Researcher: This site sets greasy leucines and a phenylalanine beside acidic side chains, so a binder has to cover hydrocarbon without stranding charge. The target is a polymerase nucleotidyl transferase domain-containing protein from Spirochaetota.

Target sequence: MDAFEKIRYNGIKIDKETITVIARKYGIKELSVFGSSIRDDFNENSDIDFLVVFDSSKEISLFDLLEIEQYFEDKLGRRVDLVEADGLVNPIRKKEILNTKMVLYVA

Starting minibinder: SPEMRRFLFKILKIMRDEGVFERAEGMSDEEYLAYMERVIQEKAREFNLSPEIVEELRALAEEAAERRQ

The two are predicted to dock like this:
């Protein structure tokens, strides 16, 4: 089961083309889902957790992050928590997220 | 620092959710920045923000005004 099929099981409906639009605009190298989005305890009150890696040549402002997050919230109709992989400072949490994430997009 | 960036992003999300970055039609940059300063001072009190974080938020407010052109 690929990542799109997994999250669709939890009622998360998004296609690769929708991701590609924003990924090309901001130079997203990789986009993944993690956390409750890919677990059985996901519900209507859960945020959708995205993990993002940007092309190292790109300078991404905090307003760029807000725009990307808003784009996904608009497309999905629910709250999104956009997390930068480089912002994960707790090594135990980082290892857990990286080991359990499901990749949706690779540039 | 990654910790500062993440904290600032959280503050910006709160401000966005409160409609702070929505700019009324015809509002000047000066009017918008004056409004943003009042919001920044409110957040500084609410979250007990350091002067360094307040200065970062001021720089971001100027960026927000410019992006709206």
């Amino acid at each position: 089961m690929d990542a799109f099929e997994k999250i669709r099981y939890n009622g998360i409906k998004i296609d690769k083309e929708t991701i590609t639009v924003i990924a090309r605009k901001y130079g997203i190298k990789e986009l993944s889902v993690f956390g409750s989005s890919i677990r059985d305890d996901f519900n209507e009150n859960s945020d959708i957790d995205f993990l993002v890696v940007f092309d190292s040549s790109k300078e991404i402002s905090l307003f760029d992050l807000l725009e990307i997050e808003q784009y996904f919230e608009d497309k999905l109709g629910r709250r999104v928590d956009l997390v930068e992989a480089d912002g994960l400072v707790n090594p135990i949490r980082k290892k857990e997220i990286l080991n359990t994430k499901m990749v949706l997009y690779v540039a | 620092s990654p910790e500062m960036r993440r904290f600032l992003f959280k503050i910006l999300k709160i401000m966005r959710d409160e409609g702070v970055f929505e700019r009324a039609e015809g509002m000047s940059d000066e009017e918008y920045l004056a409004y943003m300063e009042r919001v920044i001072q409110e957040k500084a009190r609410e979250f007990n923000l350091s002067p360094e974080i307040v200065e970062e938020l001021r720089a971001l407010a100027e960026e927000a005004a410019e992006r709206r052109q």

Modeller: Every structure and binding effect here is computed, not measured. Mutations are always in the binder, and each design is compared with its parent, the best design so far.

Researcher: Glu22, in helix 2, has no steady target contact. Should I worry that Glu22→Lys might wreck binding?

Modeller: No, predicted binding stays about the same. Lysine makes no steady contact either, which probably explains why the charge reversal is tolerated. The parent stays.

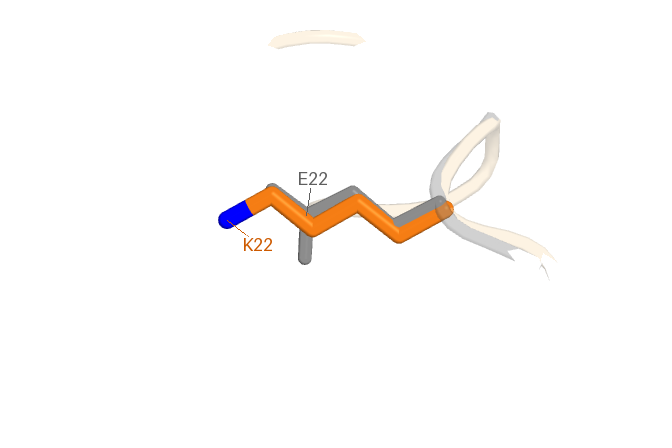
Glu22→Lys has no target residue close enough to draw; close-ups show old side chains in gray, new ones in orange and target residues in blue. Dashes in these pictures mark polar contacts in a single prediction; some don't hold up in repeat predictions, and the text doesn't count them.

Researcher: Lys13 in helix 1 lies against target Leu66 and forms salt bridges with target Glu69 and Asp81. Glu63 in helix 4 touches target Phe63. What is the effect of Lys13→Trp/Glu63→His?

Modeller: Strongly negative, by prediction, and no reliable bound arrangement emerges. Replacing a cation between two acids with a bulky ring is a plausible cause, but the mutations can't be separated.

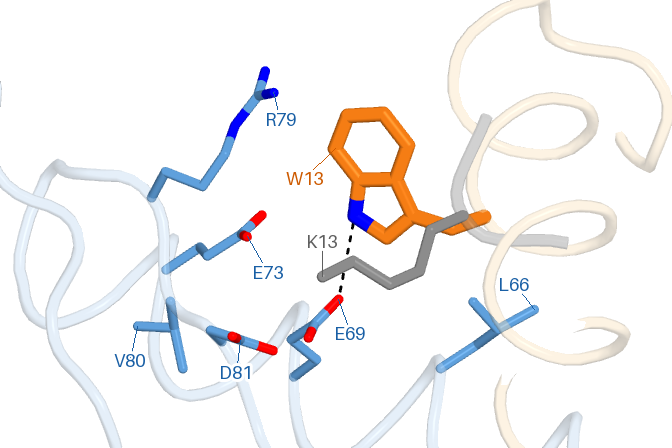
Lys13→Trp, with target Leu66, Glu69, Glu73 and Asp81.

Researcher: Arg67 in helix 4 rests on target Phe63 and pairs with target Asp64 and Glu67. Would Arg67→His be a gain or a loss?

Modeller: A predicted loss. Histidine holds no steady contact. Shorter and mostly neutral, it probably can't replace a chain that both covers the ring and carries charge to the acids.

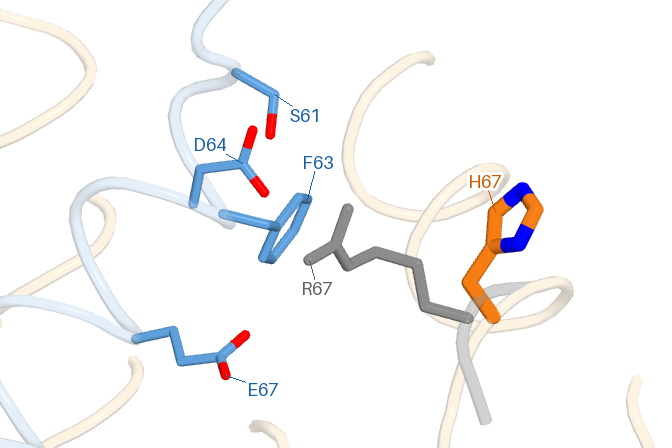
Arg67→His, with target Ser61, Phe63, Asp64 and Glu67.

Researcher: Glu62, also in helix 4, makes no lasting target contact. Does Glu62→Pro impair binding?

Modeller: No, it improves predicted binding, and this design becomes the parent. Proline makes no steady contact itself. Binder Arg67 gains a hydrogen bond to target Ser61, while some packing elsewhere is lost. Proline usually disturbs helices and might reposition this one, but the contacts don't explain the gain.

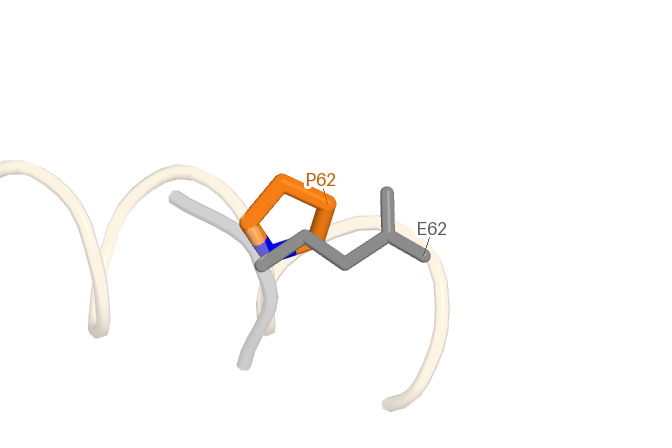
Glu62→Pro, with no target residue near enough to draw.

Researcher: In helix 1, Phe9 lies across target Leu62, Leu65, Leu66 and Glu69. Arg16 packs against target Leu66, hydrogen-bonds to its backbone and pairs with target Glu69 and Glu73. Should Phe9→His/Arg16→Glu worry me?

Modeller: Yes, binding is predicted to worsen sharply, with no trustworthy placement of the binder. A polar ring among leucines and an acid facing acids could each be responsible.

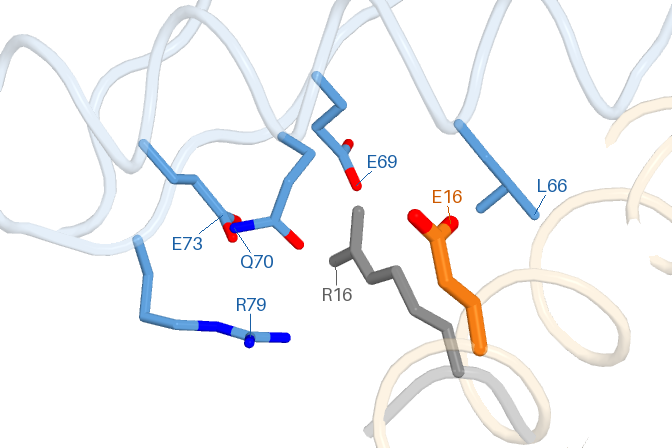
Arg16→Glu, laid onto the parent's pose, with target Leu66, Glu69, Glu73 and Arg79.

Researcher: Arg16 has those same contacts, and Leu60 in helix 4 touches target Phe63. What does Arg16→Ile/Leu60→Tyr do?

Modeller: Negative, and the predicted drop is large. Isoleucine keeps only the packing against target Leu66. Tyrosine reaches target Leu62 and Phe63, but binder Phe21 loses target Phe63 and Leu66. Lost salt bridges, crowding by tyrosine, or both may be to blame.

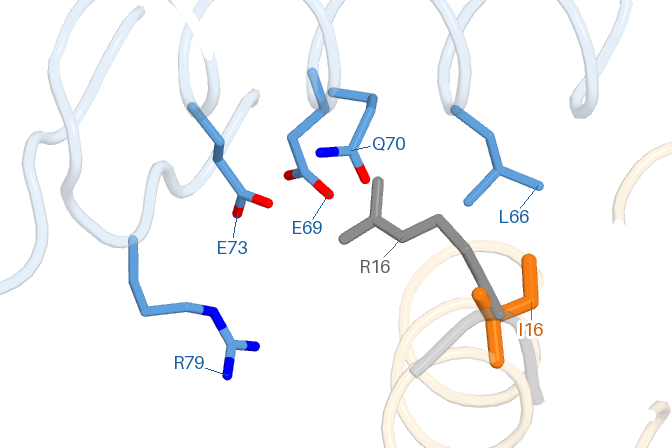
Arg16→Ile, with target Leu66, Glu69, Gln70 and Glu73.

Researcher: Arg16 and Arg67 each pair with target acids and cover a hydrophobic side chain. Is Arg16→Lys/Arg67→Gln a gain or a loss?

Modeller: A large predicted loss. Lysine touches target Leu66 and hydrogen-bonds to target Gln70, while glutamine only grazes target Ser61 and Phe63. Neither forms salt bridges. Charge alone may be insufficient at position 16, where arginine offers more reach and more hydrogen-bond donors, though the second mutation clouds that inference.

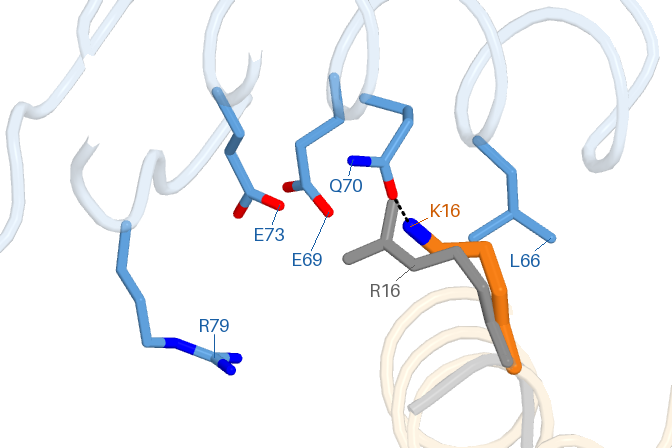
Arg16→Lys, with target Leu66, Glu69, Gln70 and Glu73.

Researcher: Early in helix 1, Pro2 touches target Val89. Arg5 lies against target Leu62, pairs with target Glu84 and hydrogen-bonds to the target's Ile60 backbone. Does Pro2→Arg/Arg5→Tyr impair binding?

Modeller: Yes, predicted binding is badly impaired. The new Arg2 reaches target Gly87, Val89 and the Asp86 backbone, and tyrosine covers target Leu62 and Leu65. The added packing apparently can't make up for Arg5's polar links, although either mutation could contribute.

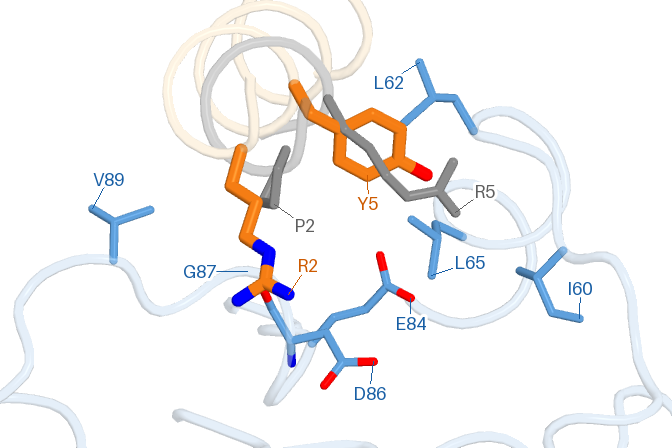
Pro2→Arg/Arg5→Tyr, with target Ile60, Leu62, Glu84, Asp86 and Val89.

Researcher: Ala34 in helix 3 has no steady contact with the target. Could Ala34→Glu wreck binding?

Modeller: No, it seems to leave predicted binding alone. Glutamate also stays off the interface, probably too far from the target's acids to matter. It isn't carried forward.

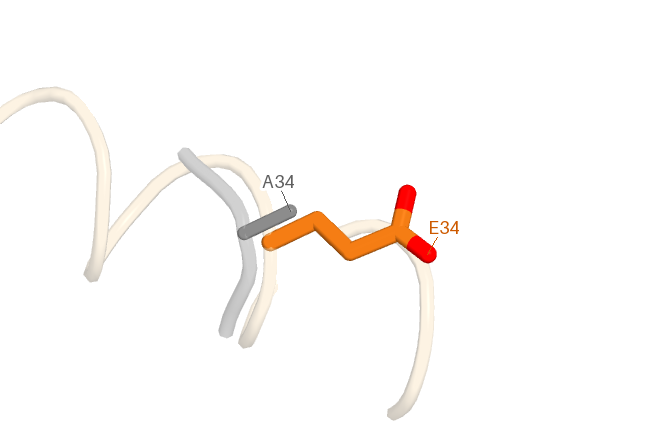
Ala34→Glu, with no target residue close enough to show.

Researcher: Glu63 now hydrogen-bonds to target Ser61 besides touching target Phe63. What is the effect of Glu63→Leu?

Modeller: Negative, in the prediction. Leucine still meets the ring but can't hydrogen-bond, and binder Arg67 loses its bond to the serine too. This edge of the hydrophobic patch seems to need a hydrogen-bond acceptor such as carboxylate.

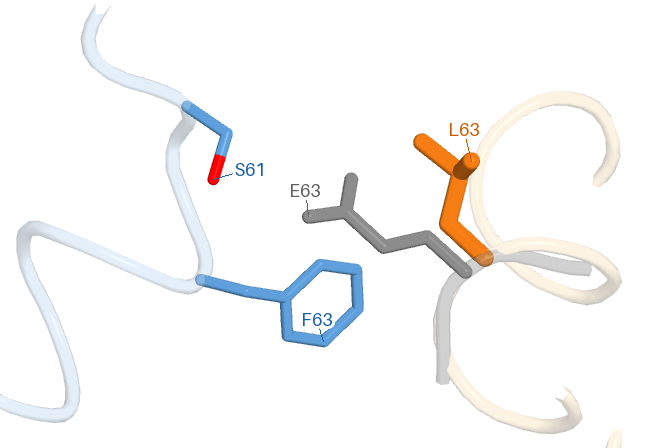
Glu63→Leu, with target Ser61 and Phe63.

Researcher: Phe9 spans the target's leucines and Glu69, while Asp17 in the same helix pairs with target Arg79. Would Phe9→Ile/Asp17→Gln be a gain or a loss?

Modeller: A heavy predicted loss. Isoleucine keeps target Leu62 and Leu65 but misses Leu66 and Glu69, and glutamine hardly reaches target Arg79. Both the broad ring and the ion pair may matter.

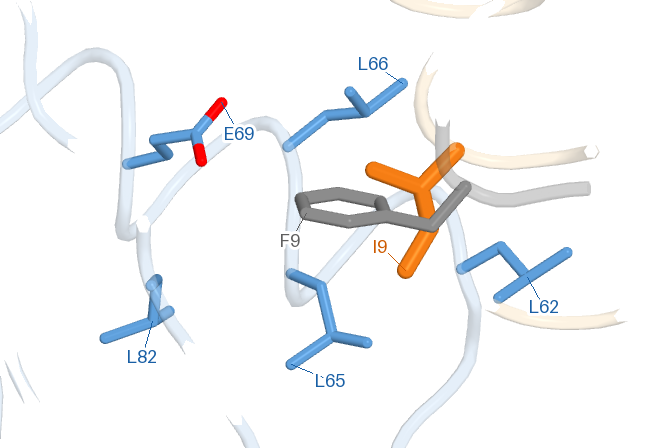
Phe9→Ile, with target Leu62, Leu65, Leu66 and Glu69.

Researcher: Arg5 links target Ile60, Leu62 and Glu84, and Leu12 in helix 1 sits against target Leu62 and Leu66. Does Arg5→Asn/Leu12→Val impair binding?

Modeller: Yes, severely, according to the prediction. Asparagine has no steady contact, and valine keeps only target Leu66. Both are probably too short to reach all the former partners.

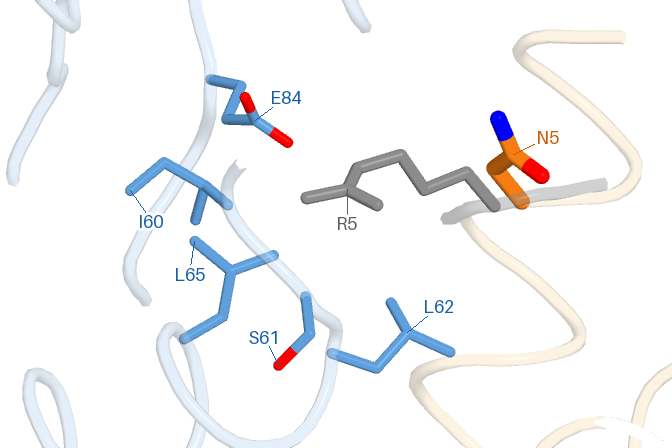
Arg5→Asn, with target Ile60, Leu62 and Glu84.

Researcher: Met4 is in helix 1 but has no steady target contact. Should I be worried about Met4→Lys?

Modeller: No, predicted binding is essentially unchanged. Lysine finds no partner either, so the position presumably faces away from the site. The parent is kept.

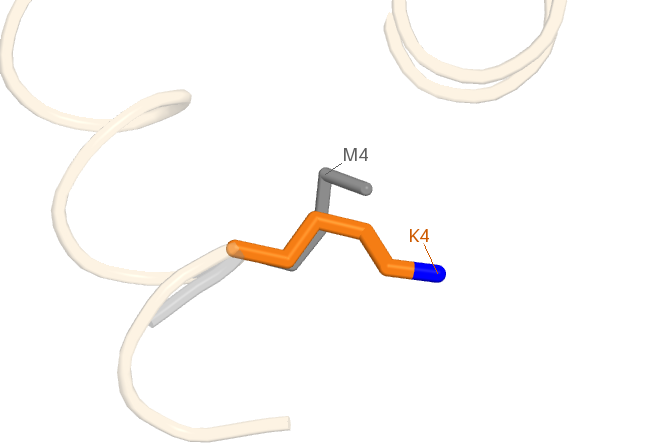
Met4→Lys, with no target residue within drawing range.

Researcher: Pro2 rests on target Val89, and Arg5 holds target Ile60, Leu62 and Glu84. What does Pro2→Tyr/Arg5→Trp do?

Modeller: Negative, by a wide predicted margin. Tyrosine touches target Gly87 and Val89 and hydrogen-bonds to target Arg93, but tryptophan retains only target Leu62. Every Arg5 replacement so far loses the salt bridge and backbone bond, which suggests they matter, though none comes alone.

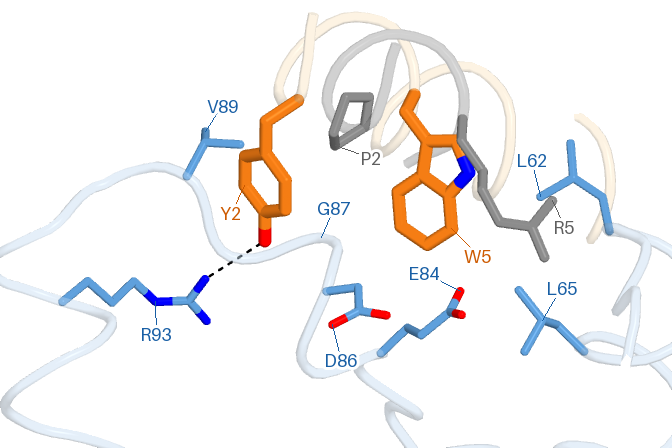
Pro2→Tyr/Arg5→Trp, with target Leu62, Glu84, Gly87, Val89 and Arg93.

Researcher: In this parent, Lys13 pairs with target Glu69, hydrogen-bonds to the target's Val80 backbone and sits near the like charge of target Arg79. Tyr32 in helix 3 makes no steady contact. Is Lys13→Arg/Tyr32→Phe a gain or a loss?

Modeller: A predicted gain, and this becomes the parent. Arginine pairs with both target Glu69 and Asp81, plausibly because its broad guanidinium group spans them. Binder Leu12 picks up target Phe63, and binder Leu60 regains target Leu62. Phe32 stays off the interface but could affect the fold, so neither mutation gets sole credit.

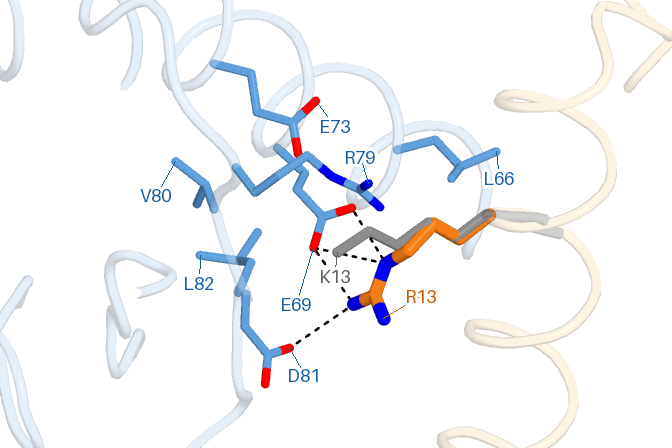
Lys13→Arg, with target Glu69, Arg79, Val80 and Asp81.

Researcher: Arg6 in helix 1 now pairs with target Asp81 and hydrogen-bonds to the target's Leu82 backbone. Leu12 touches target Leu62, Phe63 and Leu66. Does Arg6→Lys/Leu12→Ala impair binding?

Modeller: Yes, predicted binding suffers. Lysine loses both links and just brushes target Gly87, while alanine reaches only target Leu66. Lost polar anchoring and thinner packing probably share the cost.

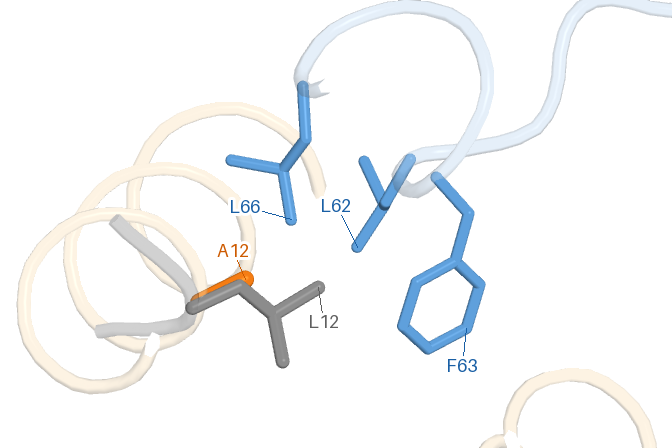
Leu12→Ala, with target Leu62, Phe63 and Leu66.

Researcher: Leu12 sits among those same hydrophobic target residues. Might Leu12→Phe wreck binding?

Modeller: Yes, binding is predicted to fall steeply. Phenylalanine keeps the same partners, so contacts alone explain little, but binder Leu60 loses target Leu62, hinting at crowding. Taken with the valine and alanine designs, this suggests a space sized for leucine.

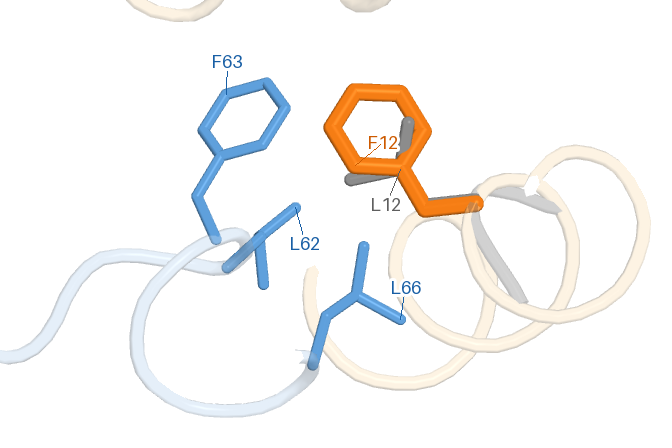
Leu12→Phe, with target Leu62, Phe63 and Leu66.

Researcher: Glu63 and Arg67 both touch target Phe63, the first bonding to target Ser61 and the second to target Asp64 and Glu67. What is the effect of Glu63→Met/Arg67→Met?

Modeller: Negative, as modelled. Met63 has no steady contact, and Met67 keeps only the ring. As with the single mutations at these positions, losing the polar links is the likely cost.

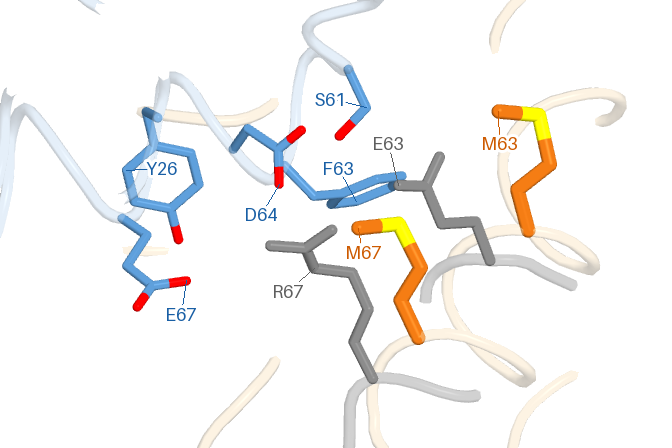
Glu63→Met/Arg67→Met, with target Ser61, Phe63, Asp64 and Glu67.

Researcher: Pro2 now only skims target Asp86, Gly87 and Val89, while Leu8 in helix 1 lies against target Leu62. Would Pro2→Ala/Leu8→Gln be a gain or a loss?

Modeller: A predicted loss. Alanine skims the same residues and glutamine still touches target Leu62. A polar amide may be a poor cover for leucine, or the start of the helix may miss its proline; the contacts don't settle it.

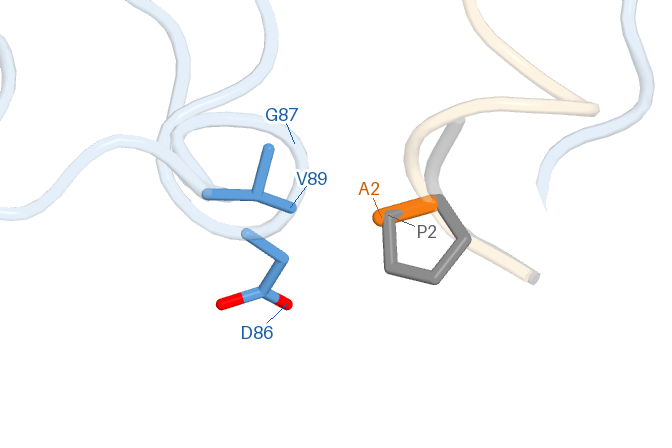
Pro2→Ala, with target Asp86, Gly87 and Val89.

Researcher: Which design comes out best?

Modeller: The one carrying Lys13→Arg/Tyr32→Phe/Glu62→Pro. It is predicted to bind far better than the starting design, with a confidently modelled interface.

Final sequence: SPEMRRFLFKILRIMRDEGVFERAEGMSDEEFLAYMERVIQEKAREFNLSPEIVEELRALAPEAAERRQ

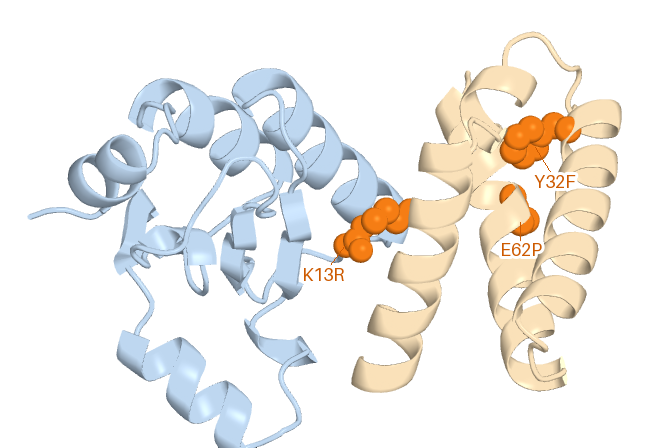
The final complex, with the target in pale blue, the binder in pale orange and side chains that differ from the start as orange spheres.

Researcher: So what does this target want from a binder?

Modeller: The predictions favor a closely fitted hydrophobic center with a charged rim. Binder Leu8, Phe9, Leu12, Phe21, Leu60 and Ala64 cover target Leu62, Phe63, Leu65 and Leu66, with a broad nonpolar ring preferred at position 9 and leucine's size at 12.

Around them, the predictions favor binder arginines: Arg5 for target Glu84, Arg6 and Arg13 for target Asp81, Arg13 and Arg16 for target Glu69, Arg16 also for target Glu73, and Arg67 for target Asp64 and Glu67. Binder Asp17 answers target Arg79, and binder Glu63 accepts a hydrogen bond from target Ser61. Binder positions 4, 22 and 34 appear tolerant, while Pro62 helps for unclear reasons.

They argue against shortening or neutralizing those arginines, trading rim hydrogen bonds for hydrophobic bulk, and making the center polar or overfull. Much of this rests on paired mutations, so the clearest evidence is for binder Leu12, Glu63 and Arg67.